The target was a LysM domain-containing protein from Oscillospiraceae, possibly a single domain of it, and the binder was a nanobody.

Target sequence: MNLPMQFQGYCWPNNPYEITVQYTRAVQEQQQPGCRSVVQNMGRRCRVIAGKGIFLGAGCREQFDRLAALLEQGGEGLLTLPGEAPLRAVFASLKLTGESRPNQLGYSFQFYEVPSGRVAEGGGCYRVAREGETLWQVAMLCGVPVDELRVLNRVQWPNALPVGTRLVLP

Starting nanobody: EVQLVESGGGQVETGGSLRLSCQASGSNSPIKDWAWFRQRPGKEREFVATILEDLGETTYGSSVKGRFTISRDNAKSTVYLQMNSLKPEDTAVYYCYAFGKSGDSWGQGTQVTVSS

Predicted complex (target, then binder):
Amino acid sequence: MNLPMQFQGYCWPNNPYEITVQYTRAVQEQQQPGCRSVVQNMGRRCRVIAGKGIFLGAGCREQFDRLAALLEQGGEGLLTLPGEAPLRAVFASLKLTGESRPNQLGYSFQFYEVPSGRVAEGGGCYRVAREGETLWQVAMLCGVPVDELRVLNRVQWPNALPVGTRLVLP
Amino acid sequence: EVQLVESGGGQVETGGSLRLSCQASGSNSPIKDWAWFRQRPGKEREFVATILEDLGETTYGSSVKGRFTISRDNAKSTVYLQMNSLKPEDTAVYYCYAFGKSGDSWGQGTQVTVSS
């Protein structure tokens, strides 16, 4: 099984059926005197993550509203794509697609990776997605000190984390 | 790891019927929620039907409602899609999809071809 997509502790109930990752480098085109354009490499490579999904079941609108709330709260946080290491990203857009129906809701989204070397204010959170995840594995995956993770979350059994456990990241 | 294997695809005339099956193996936990998706030639993947463990809820895409029926057999870890009154626009690769708290899984797909 593919691990659930996550953003700031929100776990997708079913993953988006399409996820694209575009690798980009920030460049700026400038017009110069003399009718020539100059493209400048503005530095660090970043990723644009776009996707499409459909929430299924009676709670589909509630799921969309939870995503919308995350976007409205400033939108920056820890994004975990299925099978990938977490990255810091800005939740840039969320769009309803198609007509609303009682038990299905189509949507699309975009995230922009936070450029390397930038430190976002506020920690993130990670939710345990599969049985057998240990606090050590979460600490390594998220790049945080395991001792701080244990103390902050009051973890008593670091090798027996239940699926769905929410861990606040230092 | 969970593996999903679809079967029952093939060629059928307009107005005909087919029954797709998808069996899960390699799971230590029961599969709770199932869906079918399809990808028509030159089109994006689209939702077809879902069946959820909670109250046995079923939901259908608008283009198949009334013609297709999703069902399941928990003892066999299998989901079914009964497709009736088939039309040429139903020609697609049909994908089985299983999901739950631990993640999701896709089948490899089975081809359905509906001839005029």
């Amino acid at each position: 099984m593919n691990l659930p997509m996550q953003f700031q502790g929100y776990c997708w109930p079913n993953n988006p059926y399409e996820i694209t990752v575009q690798y980009t480098r920030a460049v700026q085109e400038q017009q110069q005197p003399g009718c020539r354009s100059v493209v400048q490499n503005m530095g660090r490579r970043c990723r644009v993550i776009a996707g499409k999904g459909i929430f299924l079941g009676a709670g589909c609108r509630e799921q969309f509203d939870r995503l919308a709330a995350l976007l409205e709260q400033g939108g920056e946080g820890l994004l975990t794509l299925p099978g990938e290491a977490p990255l810091r990203a800005v939740f840039a857009s969320l769009k309803l697609t198609g007509e609303s129906r009682p038990n299905q809701l189509g949507y699309s989204f975009q995230f922009y990776e936070v450029p390397s070397g930038r430190v976002a204010e506020g920690g993130g959170c990670y939710r345990v997605a599969r049985e057998g995840e240990t606090l050590w594995q979460v600490a390594m995956l998220c790049g945080v000190p395991v001792d701080e993770l244990r103390v902050l979350n009051r973890v008593q059994w670091p090798n027996a984390l239940p699926v769905g456990t929410r861990l606040v990241l230092p | 790891e969970v593996q999903l294997v679809e079967s029952g695809g093939g060629q059928v005339e307009t107005g005909g019927s087919l029954r797709l099956s998808c069996q899960a193996s390699g799971s230590n936990s029961p599969i709770k929620d199932w869906a079918w998706f399809r990808q028509r030639p030159g089109k994006e993947r689209e939702f077809v039907a879902t069946i959820l463990e909670d109250l046995g809820e079923t939901t259908y895409g608008s283009s198949v409602k009334g013609r297709f029926t999703i069902s399941r057999d928990n003892a066999k870890s299998t989901v079914y899609l009964q497709m009736n009154s088939l039309k040429p626009e139903d020609t697609a690769v049909y994908y089985c999809y299983a999901f739950g708290k631990s993640g999701d899984s896709w089948g490899q797909g089975t081809q359905v071809t509906v001839s005029s």

The site on the target comprised strand residues, including Y17, K52, I54, L56 and Q104, and loop residues, including M1, N2, N14, N15, N103 and V163. Numbering is sequential along each chain and follows no antibody scheme. All structures and effects described here were computed from models of the interface, not measured.

## Trial 1: E57S

In the binder's CDR2, serine replaced E57, which hydrogen-bonded to target N103. Predicted affinity decreased sharply. No reliable binding pose emerged, perhaps because serine was too short to preserve that bond.

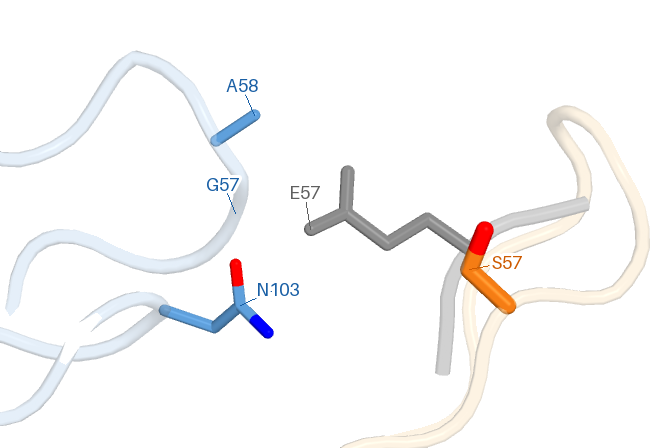
E57S near target G57, A58 and N103, with the old side chain gray, the new one orange and target residues blue. Dashes in these pictures mark polar contacts in a single prediction; some don't hold up in repeat predictions, and the text doesn't count them.

## Trial 2: Y97R

Y97 in CDR3, which lay against target N14 and hydrogen-bonded to the N15 backbone, became arginine. The calculation strongly disfavored this substitution. The complex could not be modelled with confidence, suggesting that a flexible, charged chain was a poor substitute for the ring and its hydroxyl.

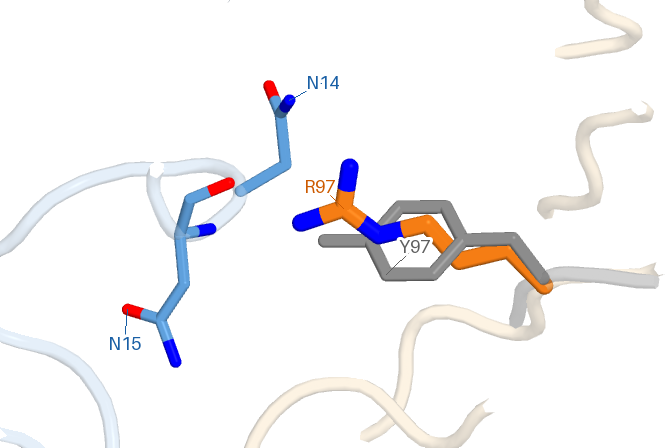
Y97R superimposed on the earlier design's pose, with target N14 and N15.

## Trial 3: A98Y and D104V

Two CDR3 residues changed together. A98 only grazed target M1, whereas D104 paired its backbone with that of target N2, rested against N15 and hydrogen-bonded to its side chain and backbone. The pair was predicted to be very harmful, and the binder's placement became uncertain. Valine cannot make side-chain hydrogen bonds, although the bulky tyrosine may also have been responsible.

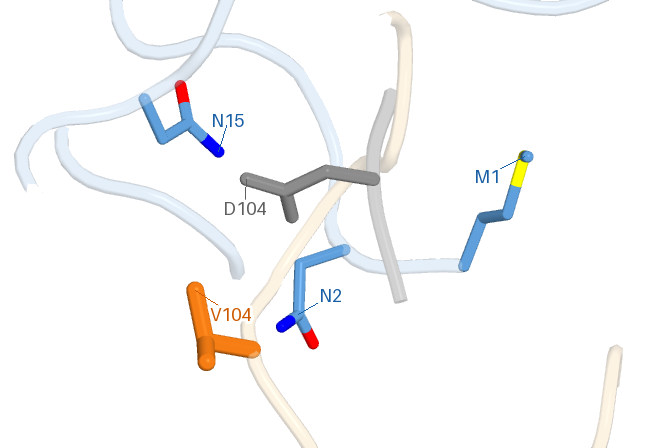
D104V overlaid on the earlier design's pose, with target M1, N2 and N15.

## Trial 4: K101R and D104E

Both substitutions preserved charge. Binder K101 lightly touched target P4, A129 and V163, while D104 bonded to target N2 and N15. Predicted affinity fell steeply, and no dependable pose remained. Glutamate's extra carbon may have misaligned the bonds to N15, but the arginine's effect could not be separated.

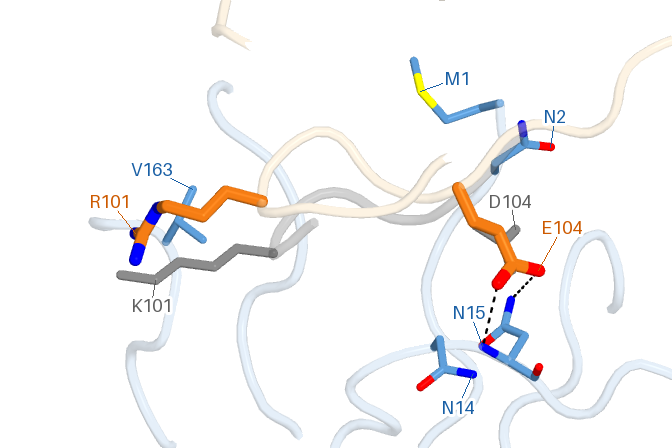
D104E and K101R with target M1, N2, N14, N15 and V163.

## Trial 5: I31L and D104F

I31 in CDR1, in marginal contact with target M1, became leucine, and D104, the partner of target N2 and N15, became phenylalanine. The combination was predicted to be highly deleterious, leaving the interface unresolved. Every variant lacking D104 had fared similarly, pointing to a need for its short carboxylate, though each carried a second substitution.

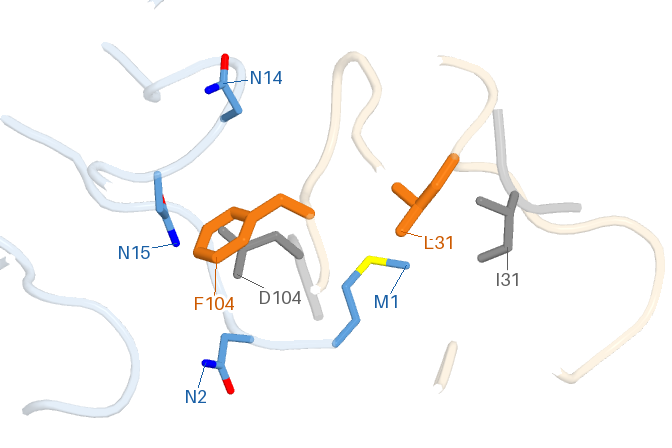
D104F and I31L with target M1, N2, N14 and N15.

## Trial 6: G103V

Valine replaced G103 in CDR3, which skimmed target residues M1 to P4. This was heavily disfavored by the calculation. No convincing pose was found; a side chain may have crowded the target's N-terminus or distorted the backbone beside binder D104.

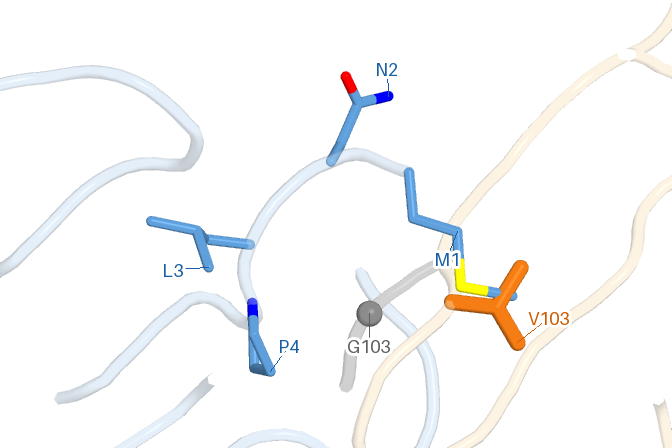
G103V placed on the earlier design's pose, with target M1, N2, L3 and P4.

## Trial 7: K101R and S105N

Binder K101, loosely adjoining target P4, A129 and V163, changed together with S105, which rested on target M1. A large decrease in predicted affinity followed. Without a reliable pose, the contacts offered no explanation. K101R was shared with trial 4 but was never tested alone.

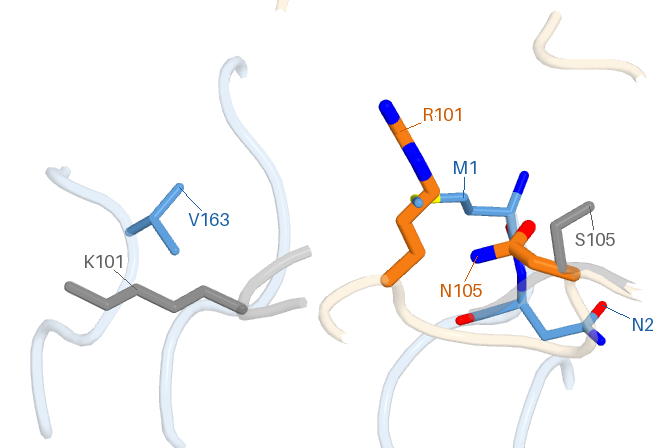
K101R and S105N overlaid on the earlier design's pose, with target M1, N2 and V163.

## Trial 8: I31L and S102F

The starting design, still the running best, received substitutions at two lightly engaged positions: I31 brushed target M1, and S102 brushed target M1 to P4 and A129. The pair was predicted to be beneficial and became the running best.

L31 now packed against target M1, as did neighboring binder P30, and F102 packed against target V163. Binder T59 lost its packing with target N103. Both new side chains plausibly added hydrophobic contact, although this trial could not divide the credit.

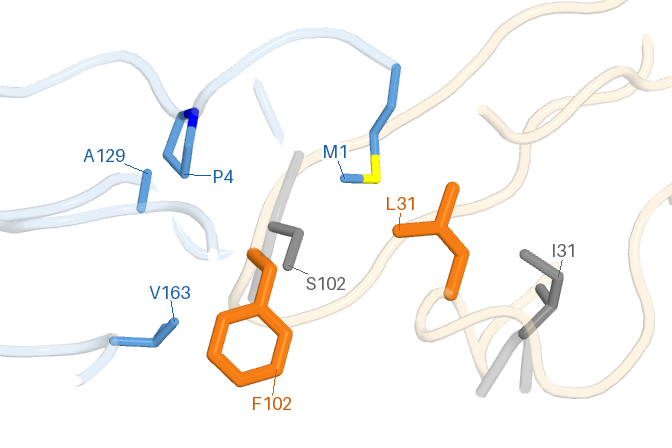
S102F and I31L with target M1, P4, A129 and V163.

## Trial 9: P30S and F99D

Polar residues replaced binder P30, which lay on target M1, and F99, which contacted target N14 and L56. The calculation strongly disfavored the variant and gave no trustworthy pose. Exchanging a ring for a charge beside hydrophobic L56 was a likely cause, though losing the proline may have contributed.

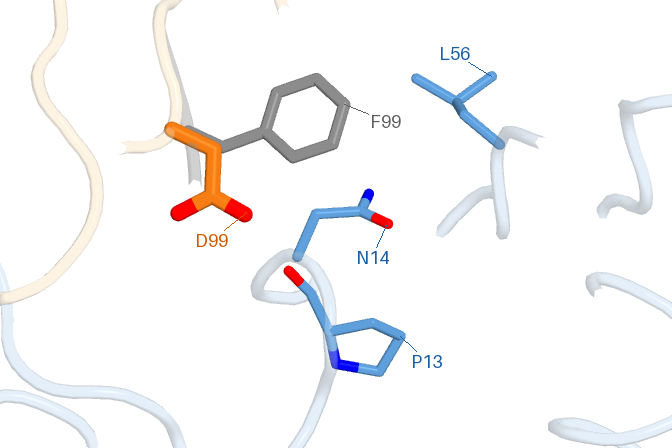
F99D superimposed on the earlier design's pose, with target P13, N14 and L56.

## Trial 10: L52F

L52 in CDR2, which just reached target G57, was enlarged to phenylalanine. The substitution was predicted to be harmful and was not kept. The ring packed against target L56 and G57, but binder T59 shifted its packing from target Q104 to N103, and binder D104 lost a hydrogen bond to target N2. The added bulk may have displaced the binder enough to outweigh the local gain.

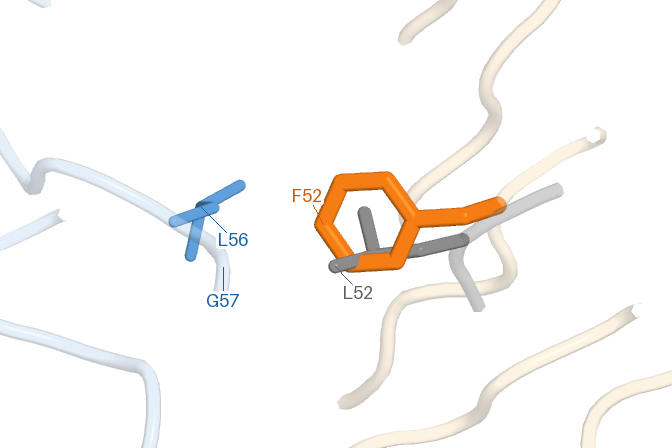
L52F with target L56 and G57.

## Trial 11: T59S

T59 in CDR2, which leaned on target Q104, was trimmed to serine. Predicted affinity increased, and the substitution joined I31L and S102F in the running best. S59 hydrogen-bonded to target Q104 and binder L52 settled against target G57, while binder P30 lost its packing on M1. Removing the methyl group probably let the hydroxyl approach the glutamine more favorably.

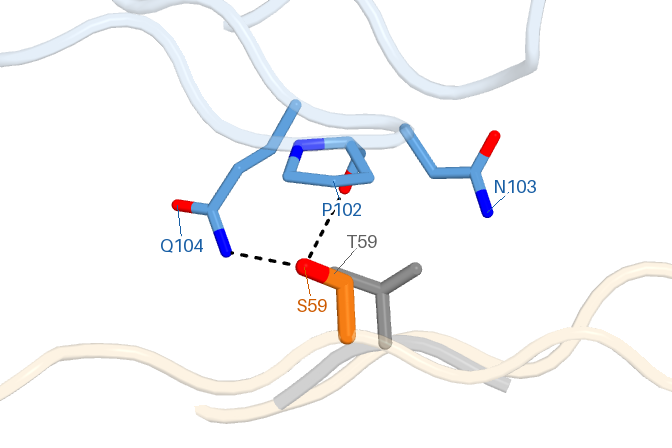
T59S with target P102, N103 and Q104.

## Trial 12: T58Y and G103D

Both replaced binder residues made only faint contact, T58 with target N103 and G103 with target M1, N2 and P4. Together the substitutions were predicted to be severely deleterious, and the binder could not be placed reliably. As in trial 6, the glycine's position may have lacked room for a side chain, though T58Y could also have mattered.

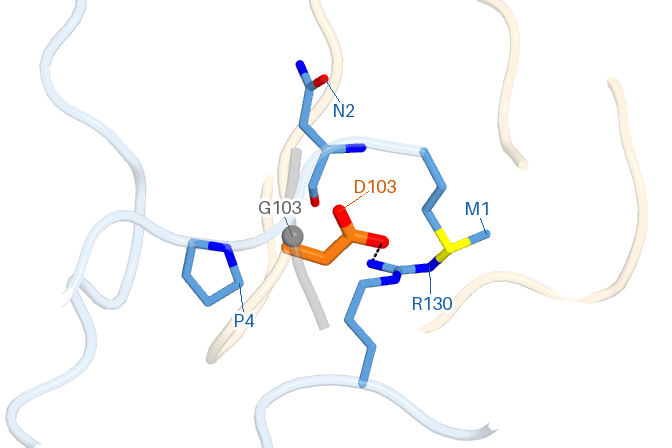
G103D with target M1, N2, P4 and R130.

## Trial 13: F99L

Leucine replaced binder F99, which sat against target N14 and L56. Predicted affinity dropped greatly, with no well-defined pose. Hydrophobicity alone was apparently insufficient here, and a need for the ring's size or flatness would also fit trial 9.

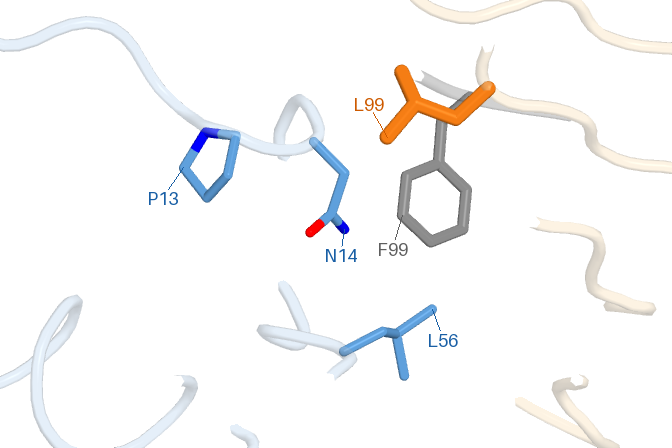
F99L overlaid on the earlier design's pose, with target P13, N14 and L56.

## Trial 14: L31I

Binder L31, packed against target M1, was returned to isoleucine. The calculation disfavored the reversion, so leucine stayed. I31 made no persistent target contact, although binder L52 gained packing on target L56. This isolated a contribution from leucine, whose branching farther from the backbone probably suited the methionine better.

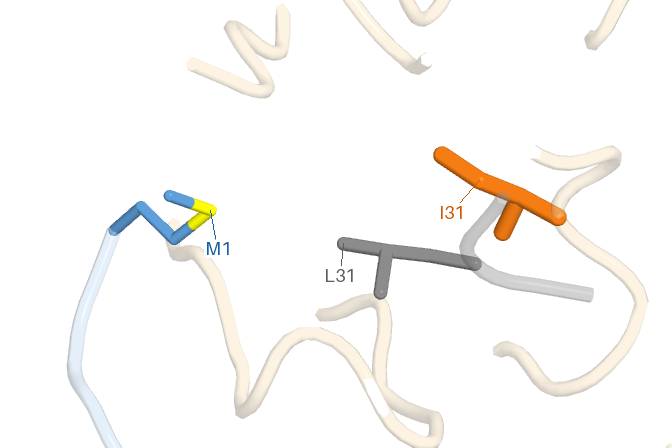
L31I with target M1.

## Trial 15: F102Y

Binder F102, which rested on target V163, gained a hydroxyl as tyrosine. The substitution was predicted to be neutral, and the running best was unchanged. Y102 kept the V163 contact, while binder E57 lost packing against target N103. The shared ring appeared sufficient, with no net benefit from the hydroxyl.

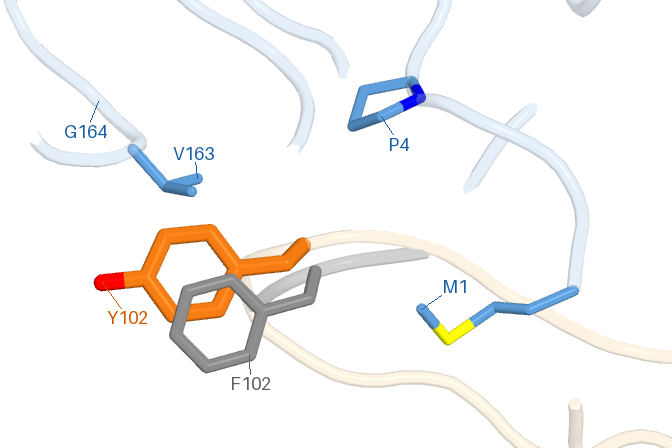
F102Y with target M1, P4, V163 and G164.

## The final design and the target's preferences

The best design overall came from trial 11 and carried I31L, T59S and S102F. Its interface was confidently modelled, and the calculation favored it over the start by a wide margin.

Final sequence: EVQLVESGGGQVETGGSLRLSCQASGSNSPLKDWAWFRQRPGKEREFVATILEDLGETSYGSSVKGRFTISRDNAKSTVYLQMNSLKPEDTAVYYCYAFGKFGDSWGQGTQVTVSS

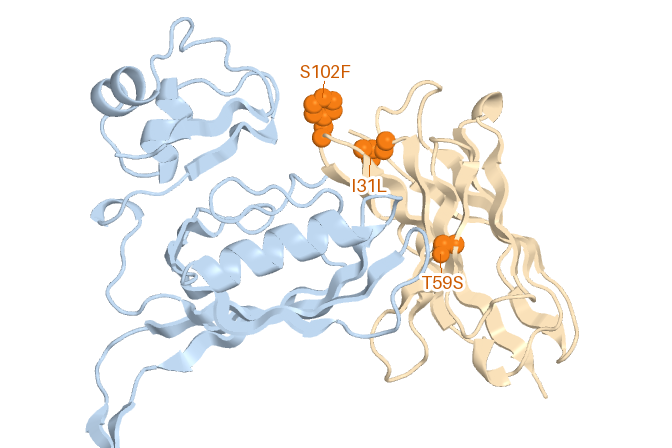
The final complex, with the target pale blue, the binder pale orange and side chains that differ from the start as orange spheres.

The predictions favored a binder whose CDR3 presented aromatic Y97 and F99 to target N14, with F99 also covering L56, and a short, hydrogen-bonding D104 to target N2 and N15, preceded by glycine at 103. In CDR2, they favored glutamate at 57 and serine at 59 for hydrogen bonds to target N103 and Q104. Leucine at binder position 31 suited target M1, and phenylalanine and tyrosine at 102 served about equally against target V163.

The framework also carried part of the modelled interface, though it was never varied: F37, F47 and W106 covered target Y17, I54 and L56, and binder E44 formed a salt bridge with target K52.

The predictions argued against shortening binder E57, enlarging L52, removing the rings at 97 or 99, or adding a side chain at 103. Replacing binder D104 or introducing K101R was also disfavored, although that evidence came only from paired substitutions.